# An antibody Fv against a helix and its neighbouring loops on EthD

A glutamate on a helix of the ethyl tert-butyl ether degradation protein EthD, from Alphaproteobacteria, was the most distinctive residue of this site. The starting antibody paired its charge with an arginine and surrounded it with valine and tyrosine side chains. All structures and binding effects described here were computed rather than measured.

Target sequence: MPMPRFKMLVFSEPFEGREEDFNTWYTGRHLDDICALPGFSGAQRFKLHSVSMGKTLNKYLAIYDLEHDDPDWVVENMFAHRDTAAMPIDPAFNLDATTVMVYEELTPPVTAKS

Starting Fv: VH: QVQLQESGPGLVKPSETLSLTCTVSGGSVSGSDITWGWIRQPPGKGLEWIGSIQDEIVTHYNPSLKSRVTISVDTSKNQFSLKMNSMTAADTAVYYCARLDLELDRRIGQPRASDKEYWGQGTLVTVSS VL: QSALTQPPSVSGAPGQRVAISCTGSSAYINSVTDIHWYQQLPRTAPKLLIYGNNKRASGVPDRFSGSQSGTSASLVITGLQPEDEADYFCQSFRYVSRTAVFGTGTKVTVL

Modelled complex:
């Protein structure tokens, strides 16, 4: 059986007026800094495009792929590295507006017929 | 000022379902960074974590009990509950409800354990024919 | 059974030092887990003594201390007092999933 797969979703936004610094840091190094840690196998960033139904949360989303027997440890270890030389955190990052969630895969990916 | 009180039957017959309720006063059952849990202790034995619920929907259960346990929140009554199916004599215990608060470590931006914990006084549940 | 093992009992005379070990696999005790310690007096709910491996809860005397190294944790009571006679439990807590495992428990007897 393949190792259980999880996604870590980070909803975030910059402090007002700091959006350029936030994106430069996040795209320029932060994804790579996290993916250098054990248990992360990939990452991608997204910007809120629209809200068709429901309540908006944050302007930005980062999705990280986790492949590990203990996803809690992976996330706990990531938090232990936050704002160290290996994973500096830019002052534009609004910590109080950040939400971190972990989802477990229920199905394999479904792809559209070509 | 937060207070927790367990309520429910003191006696349950084998194979029946236990339903316990924890009533929260001095605070809300709703909230982020708050964890609501159930713990039990058989007479003369140690503590056993049953499970916890966060944000009204995220549950985790002790693997040995997972098939028979459900924890839920009722925000309208400011309560959370434990349901445990298929009770046996081995399930005789004092049952505690608890609230566990996390505290944001602002230096690194992560939640960590705090000393803010609240326990009910416990309710004995006996499983007997 | 329990993934965290404690000695069933320890004893000491008033004023002496006792230590309670809590051992488990790296899945339960490691560099990122939080180890808590609880005191339980007869017919009462457990009371938090030590949280986050080594921090004393509010109102806990400084004769209680905790530590963690490798796959082992320890609660030390110095200057043992008669009121310290109780059951003591370690707990491994995972703050991301909000899950816990209790140790097997230790009865402390004051001679």
């Amino acid at each position: 059986m393949p190792m259980p797969r999880f996604k870590m979703l980070v909803f975030s936004e910059p402090f007002e007026g700091r959006e350029e610094d936030f994106n430069t840091w996040y795209t320029g190094r932060h994804l790579d800094d996290i993916c250098a840690l054990p248990g992360f196998s990939g990452a991608q960033r997204f910007k809120l495009h629209s809200v068709s139904m429901g309540k908006t949360l944050n302007k930005y989303l980062a999705i990280y792929d986790l492949e590990h027997d203990d996803p809690d440890w992976v996330v706990e270890n990531m938090f232990a590295h936050r704002d160290t030389a290996a994973m500096p955190i830019d002052p534009a990052f609004n910590l109080d507006a950040t939400t971190v969630m972990v989802y477990e895969e229920l199905t394999p990916p479904v792809t559209a017929k070509s | 000022q937060v207070q927790l009180q367990e309520s429910g039957p003191g006696l349950v017959k084998p194979s029946e379902t236990l339903s316990l309720t924890c009533t929260v006063s001095g605070g809300s059952v709703s909230g982020s960074d708050i964890t609501w849990g159930w713990i039990r202790q058989p007479p003369g034995k140690g503590l056993e974590w049953i499970g916890s619920i966060q944000d009204e929907i995220v549950t985790h259960y002790n693997p040995s009990l997972k098939s028979r346990v459900t924890i839920s929140v009722d925000t309208s009554k400011n309560q959370f509950s434990l349901k445990m199916n298929s009770m046996t004599a081995a399930d005789t215990a004092v049952y505690y409800c608890a609230r566990l608060d996390l505290e944001l470590d602002r230096r690194i931006g992560q939640p960590r354990a705090s000393d803010k914990e609240y326990w009910g006084q416990g309710t004995l549940v006996t499983v007997s024919s | 059974q329990s993934a965290l093992t404690q000695p069933p009992s320890v004893s000491g005379a008033p004023g002496q030092r006792v230590a309670i070990s809590c051992t488990g696999s790296s899945a339960y005790i490691n560099s990122v887990t939080d180890i808590h310690w609880y005191q339980q007096l007869p017919r009462t709910a457990p009371k938090l003594l030590i949280y986050g491996n080594n921090k004393r809860a509010s109102g806990v005397p400084d004769r209680f201390s905790g530590s963690q190294s490798g796959t082992s944790a320890s609660l030390v009571i110095t200057g043992l007092q008669p009121e310290d006679e109780a059951d003591y439990f370690c707990q491994s807590f995972r703050y991301v999933s909000r899950t816990a495992v209790f140790g097997t428990g230790t009865k402390v007897t004051v001679l």

HC and LC mark the binder's heavy and light chains, and residues without either label belong to the target. Numbering is sequential along each chain, rather than following an antibody scheme.

That glutamate was E76. In the starting model, LC R94 formed salt bridges with it and D70, while LC V32, LC Y95, LC V96 and LC S97 lay along the helix. From CDR-H3, HC Q110 rested on F79, HC G109 made a backbone hydrogen bond to R82, and HC R106 paired with D96. Each design was built from the best one so far, called the reference, and compared with it.

## Where CDR-L3 and CDR-H3 met the target

The first design combined HC I108V + LC Y95M + LC V96P. HC I108 had only grazed R82, LC Y95 had leaned on E76, and LC V96 had nestled against D72, V75, E76 and F79. In predicted binding, this variant fell far short of the reference and was dropped. It could not be placed reliably on the target. Proline restricts the backbone and lacks an amide hydrogen, so it may have distorted CDR-L3, but the other mutations could also have contributed.

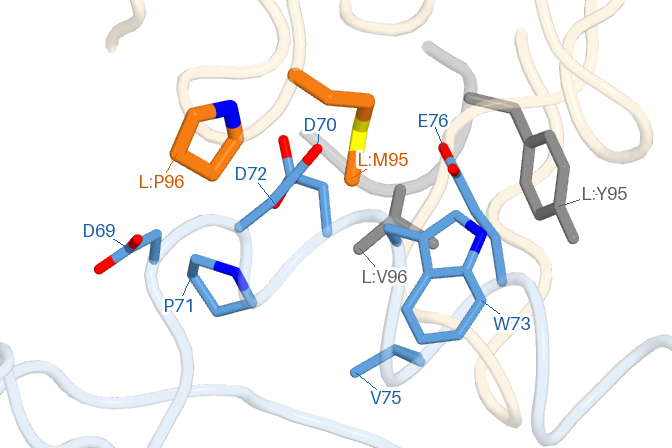
LC V96P and LC Y95M are overlaid on the earlier design's pose, with old side chains in gray, new ones in orange, and target D69, D70, P71, D72, W73, V75 and E76 in blue. Each close-up shows one of several predicted models, with close polar atoms joined by dashes; the text counts only contacts that most of the models share.

HC Q110A shortened the glutamine that lay against F79. On this prediction, the mutation would make binding much stronger, and it became the reference. Alanine still touched F79, and HC L104 gained a contact with L95. A methyl group probably covered the aromatic ring without needing room or hydrogen-bond partners for an amide, letting CDR-H3 settle more favorably.

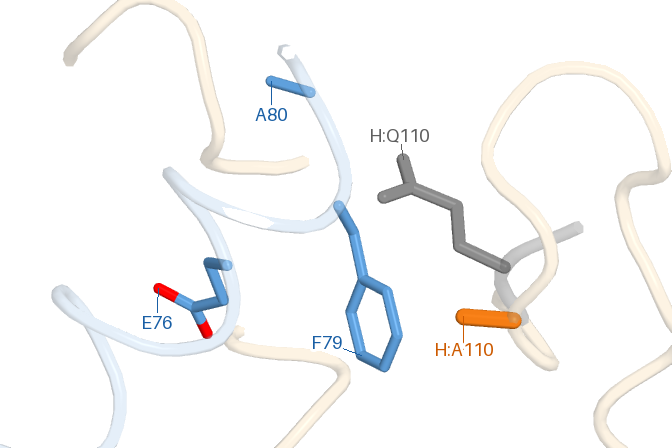
HC Q110A is shown beside target E76, F79 and A80.

Next came HC R106L + HC G109S + LC Y95F. The arginine had paired with D96, the glycine had made its backbone hydrogen bond to R82, and the tyrosine had touched E76 and F79. The combination was modelled as a strongly affinity-reducing change and was set aside. No dependable bound arrangement emerged. Leucine cannot form a salt bridge, which offers one explanation, although its effect could not be separated from the others.

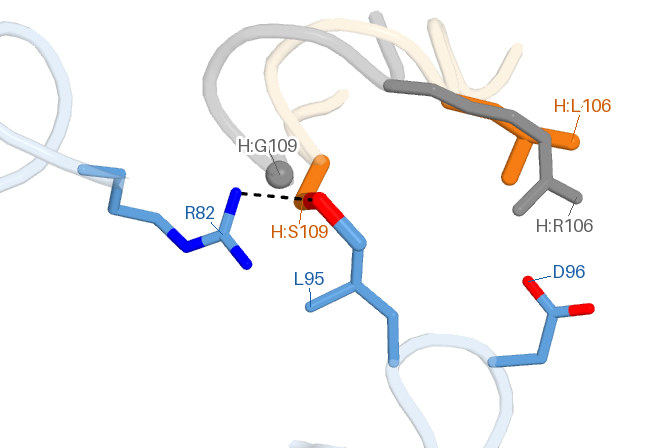
HC G109S and HC R106L appear with target R82, L95 and D96.

LC V96K changed only the valine seated among D72, V75, E76 and F79. The variant's computed binding badly underperformed the reference, so valine stayed. The model found no convincing way to dock it. Lysine might look attractive beside acidic residues, but this spot also includes the hydrophobic V75 and F79, and a long, charged side chain probably fitted poorly there.

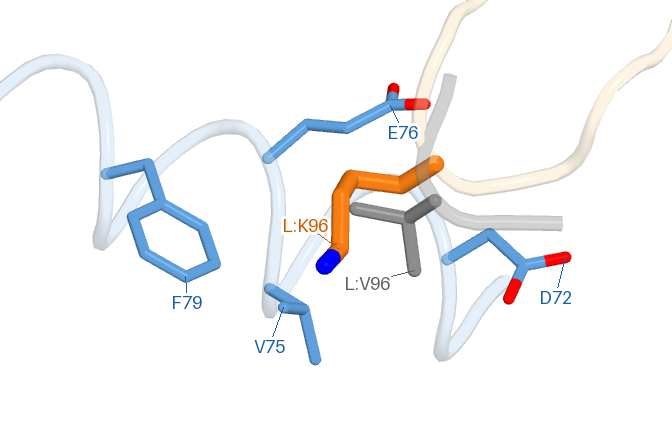
LC V96K is shown among target D72, V75, E76 and F79.

## Around D72 and the edge of the interface

HC H60K + LC T99S altered positions in CDR-H2 and CDR-L3 that had made no lasting contact with the target. The pair was predicted to make binding stronger and was carried forward. HC K60 formed a salt bridge with D72, LC S99 remained unengaged, and LC Y95 lost its contact with F79. Lysine is longer and more reliably charged than histidine, making the new bridge a plausible reason, though neither mutation was tested alone.

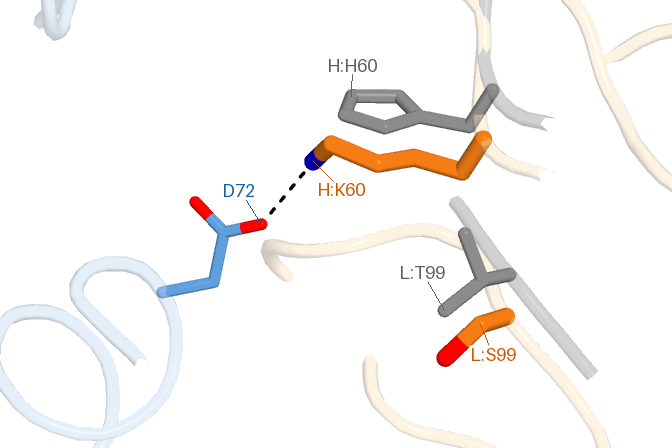
HC H60K and LC T99S are shown with target D72.

LC Y95D + LC V96I + LC S97Y rewrote a stretch of CDR-L3. LC Y95 had touched E76 and hydrogen-bonded to its backbone, LC V96 had occupied its helical patch with a backbone hydrogen bond to E76, and LC S97 had contacted D72. In the model this was a severely affinity-reducing change, and the reference stood. With no trustworthy pose, the cause remained uncertain. Aspartate may have been repelled by the acidic helix, or the larger neighbours may have crowded it.

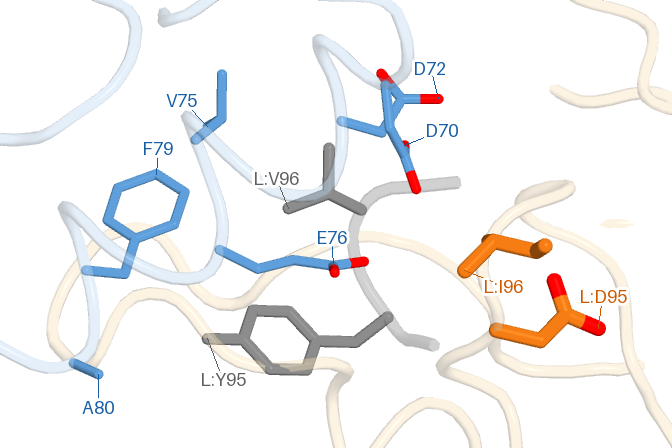
LC V96I and LC Y95D are overlaid on the earlier design's pose, beside target D70, D72, V75, E76, F79 and A80.

HC K116Q removed a charge from a CDR-H3 position with no persistent target contact. Its predicted binding roughly paralleled the reference, and lysine was retained. Glutamine did not engage the target either, suggesting that this charge mattered little to the interface.

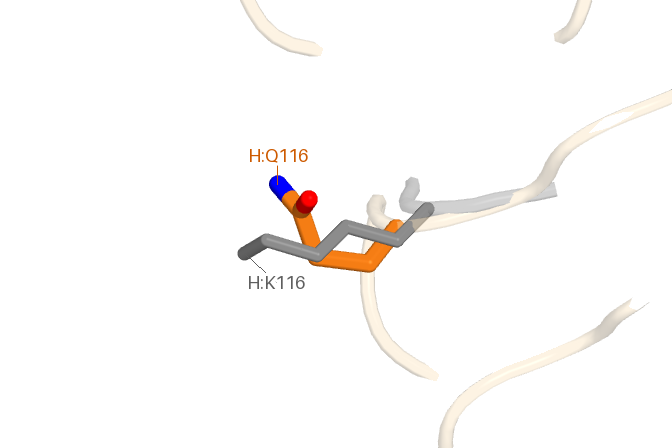
HC K116Q is shown with no target residue near enough to draw.

LC V96A trimmed the valine that contacted D72, V75, E76 and F79. On this prediction, binding would be weaker, so the mutation was left out. Alanine kept V75, E76 and the backbone hydrogen bond, but no longer reached D72 or F79. LC Y95 picked up F79 and a backbone hydrogen bond to E76, apparently without making up the difference. Valine's branches seemed to fill space that a single methyl left empty.

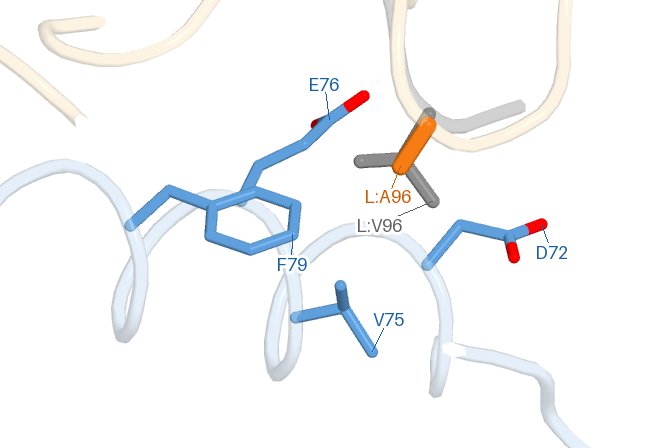
LC V96A appears against target D72, V75, E76 and F79.

## The heavy-chain loops and the R82 to D96 region

HC W36L + HC L102F + HC P111L changed residues in CDR-H1 and CDR-H3, none of which had consistently touched the target. Together they were computed to be affinity-enhancing, and the design became the reference. The replacements made no steady contacts either, although LC R94 gained packing against W73. The contacts did not really explain the result. An indirect change in loop shape was possible, but no single mutation could be credited.

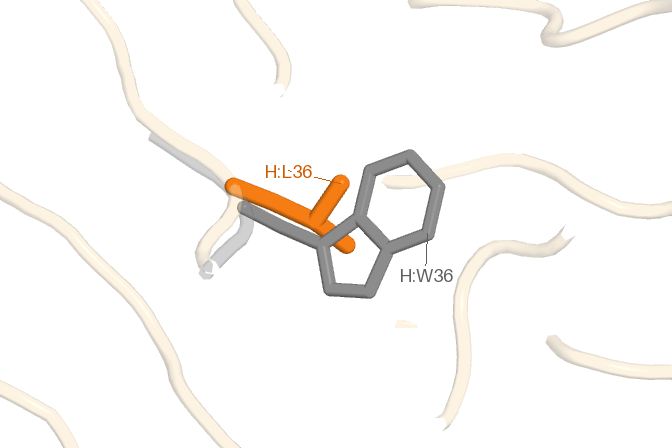
HC W36L is shown with no target residue within drawing distance.

In HC R106W + HC G109L, the outgoing arginine had bridged to D96, lain against L95 and made a backbone hydrogen bond to R82. The glycine had only skimmed F79, R82 and L95. The variant underperformed the reference in predicted binding and was not kept. Tryptophan retained only the L95 contact, while leucine touched R82, I89 and L95 and made its own backbone hydrogen bond to R82. The added hydrophobic packing apparently did not repay the loss of arginine's polar interactions.

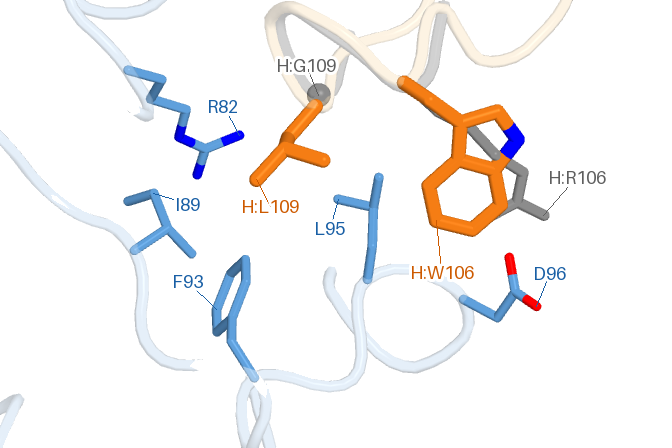
HC G109L and HC R106W are shown with target R82, I89, F93, L95 and D96.

HC R106K + HC I108P replaced the same arginine, along with an isoleucine that now rested on F79. These mutations were expected to make binding far weaker and were discarded. Lysine preserved the L95 contact and the D96 bridge, but not the backbone bond to R82. Proline touched D83 instead of F79. Further away, LC R94 lost W73 and LC Y95 lost its packing on E76. Keeping the charge was evidently insufficient, perhaps because proline reshaped the loop and shifted the Fv.

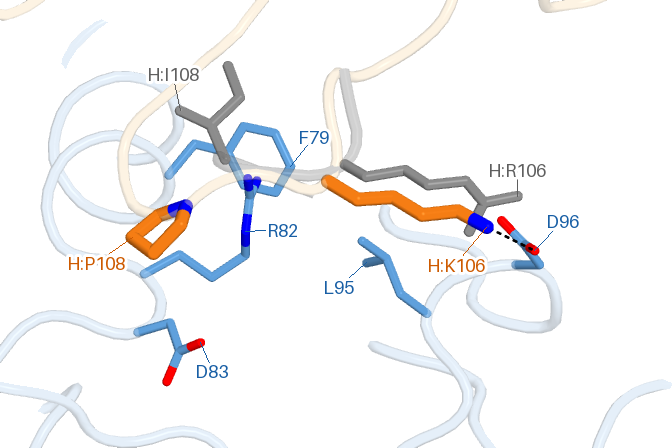
HC R106K and HC I108P appear with target F79, R82, D83, L95 and D96.

## Across the helix and the adjoining loops

HC R106K + LC Y95D changed the arginine spanning R82, L95 and D96, and the tyrosine lying on E76 and F79. The model treated this as an affinity-reducing change, leaving the reference in place. This time lysine only brushed L95 and D96, and aspartate scarcely reached E76. HC L104 traded L95 for D96, while HC I108 gained packing and a backbone hydrogen bond with R82. The missing salt bridge, the lost aromatic surface and an acid placed near E76 could each have contributed.

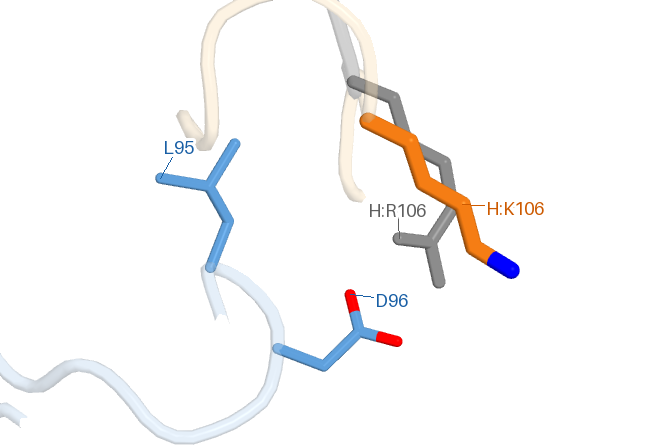
HC R106K is shown next to target L95 and D96.

HC K60H + HC A110Y exchanged the lysine paired with D72 and the alanine touching F79. Its modelled binding trailed the reference, so neither mutation was adopted. Histidine lost the bridge, while tyrosine reached both F79 and V100. The light chain's contacts shifted too: LC V32 gained W73, LC S97 hydrogen-bonded to D72, LC R94 packed against D72 instead of W73 and E76, and LC V96 lost F79. The bulky ring may have disturbed the fit, though the lost bridge could also account for the result.

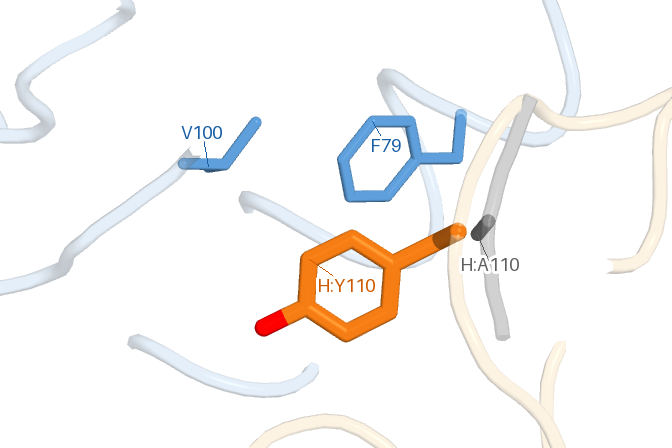
HC A110Y is shown with target F79 and V100.

HC G109R + LC V96F enlarged the glycine lightly touching F79, R82 and L95, and the valine set against D72, V75, E76 and F79. On this prediction, binding would be much weaker, and the reference was retained. Arginine contacted L95. Phenylalanine kept E76 and F79 but lost D72, V75 and the backbone hydrogen bond. HC R106 also lost its bond to R82, HC I108 left F79, and LC R94 left W73. One or both larger side chains probably kept the loops from seating closely.

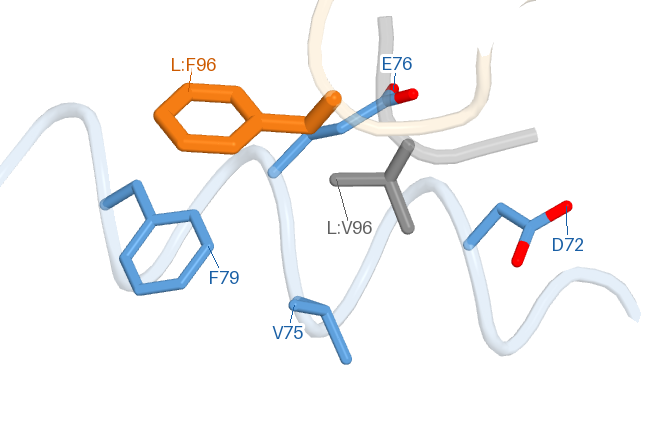
LC V96F appears beside target D72, V75, E76 and F79.

## The interface as a whole

The best design carried HC W36L + HC H60K + HC L102F + HC Q110A + HC P111L + LC T99S. It had a confidently modelled interface and was predicted to bind far better than the starting Fv.

Its sequence: VH: QVQLQESGPGLVKPSETLSLTCTVSGGSVSGSDITLGWIRQPPGKGLEWIGSIQDEIVTKYNPSLKSRVTISVDTSKNQFSLKMNSMTAADTAVYYCARLDFELDRRIGALRASDKEYWGQGTLVTVSS VL: QSALTQPPSVSGAPGQRVAISCTGSSAYINSVTDIHWYQQLPRTAPKLLIYGNNKRASGVPDRFSGSQSGTSASLVITGLQPEDEADYFCQSFRYVSRSAVFGTGTKVTVL

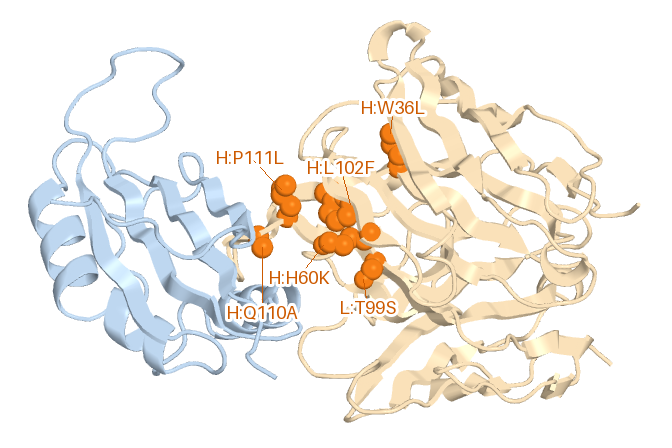
The whole final complex is shown with the target in pale blue, the binder in pale orange, and side chains that differ from the start as orange spheres.

Along the helix, the predictions favored compact hydrophobic side chains, and the cleanest evidence came from single mutations. Alanine was much preferred to glutamine at HC 110, against F79. Valine at LC 96 was preferred to both alanine and lysine, and every combination that replaced it also fared poorly. HC I108, LC V32, LC Y95 and LC S97 completed the cover over the helix, while HC L104 met L95.

Around that packing, the predictions favored positive residues with a specific acidic partner: LC R94 for D70 and E76, HC K60 for D72, and HC R106 for D96. This evidence was less direct, since LC R94 was never varied and the others changed only in combinations. With the same caution about combined mutations, the predictions favored keeping glycine at HC 109 and avoiding acid at LC 95, proline at HC 108 or LC 96, and large rings at HC 110 or LC 96.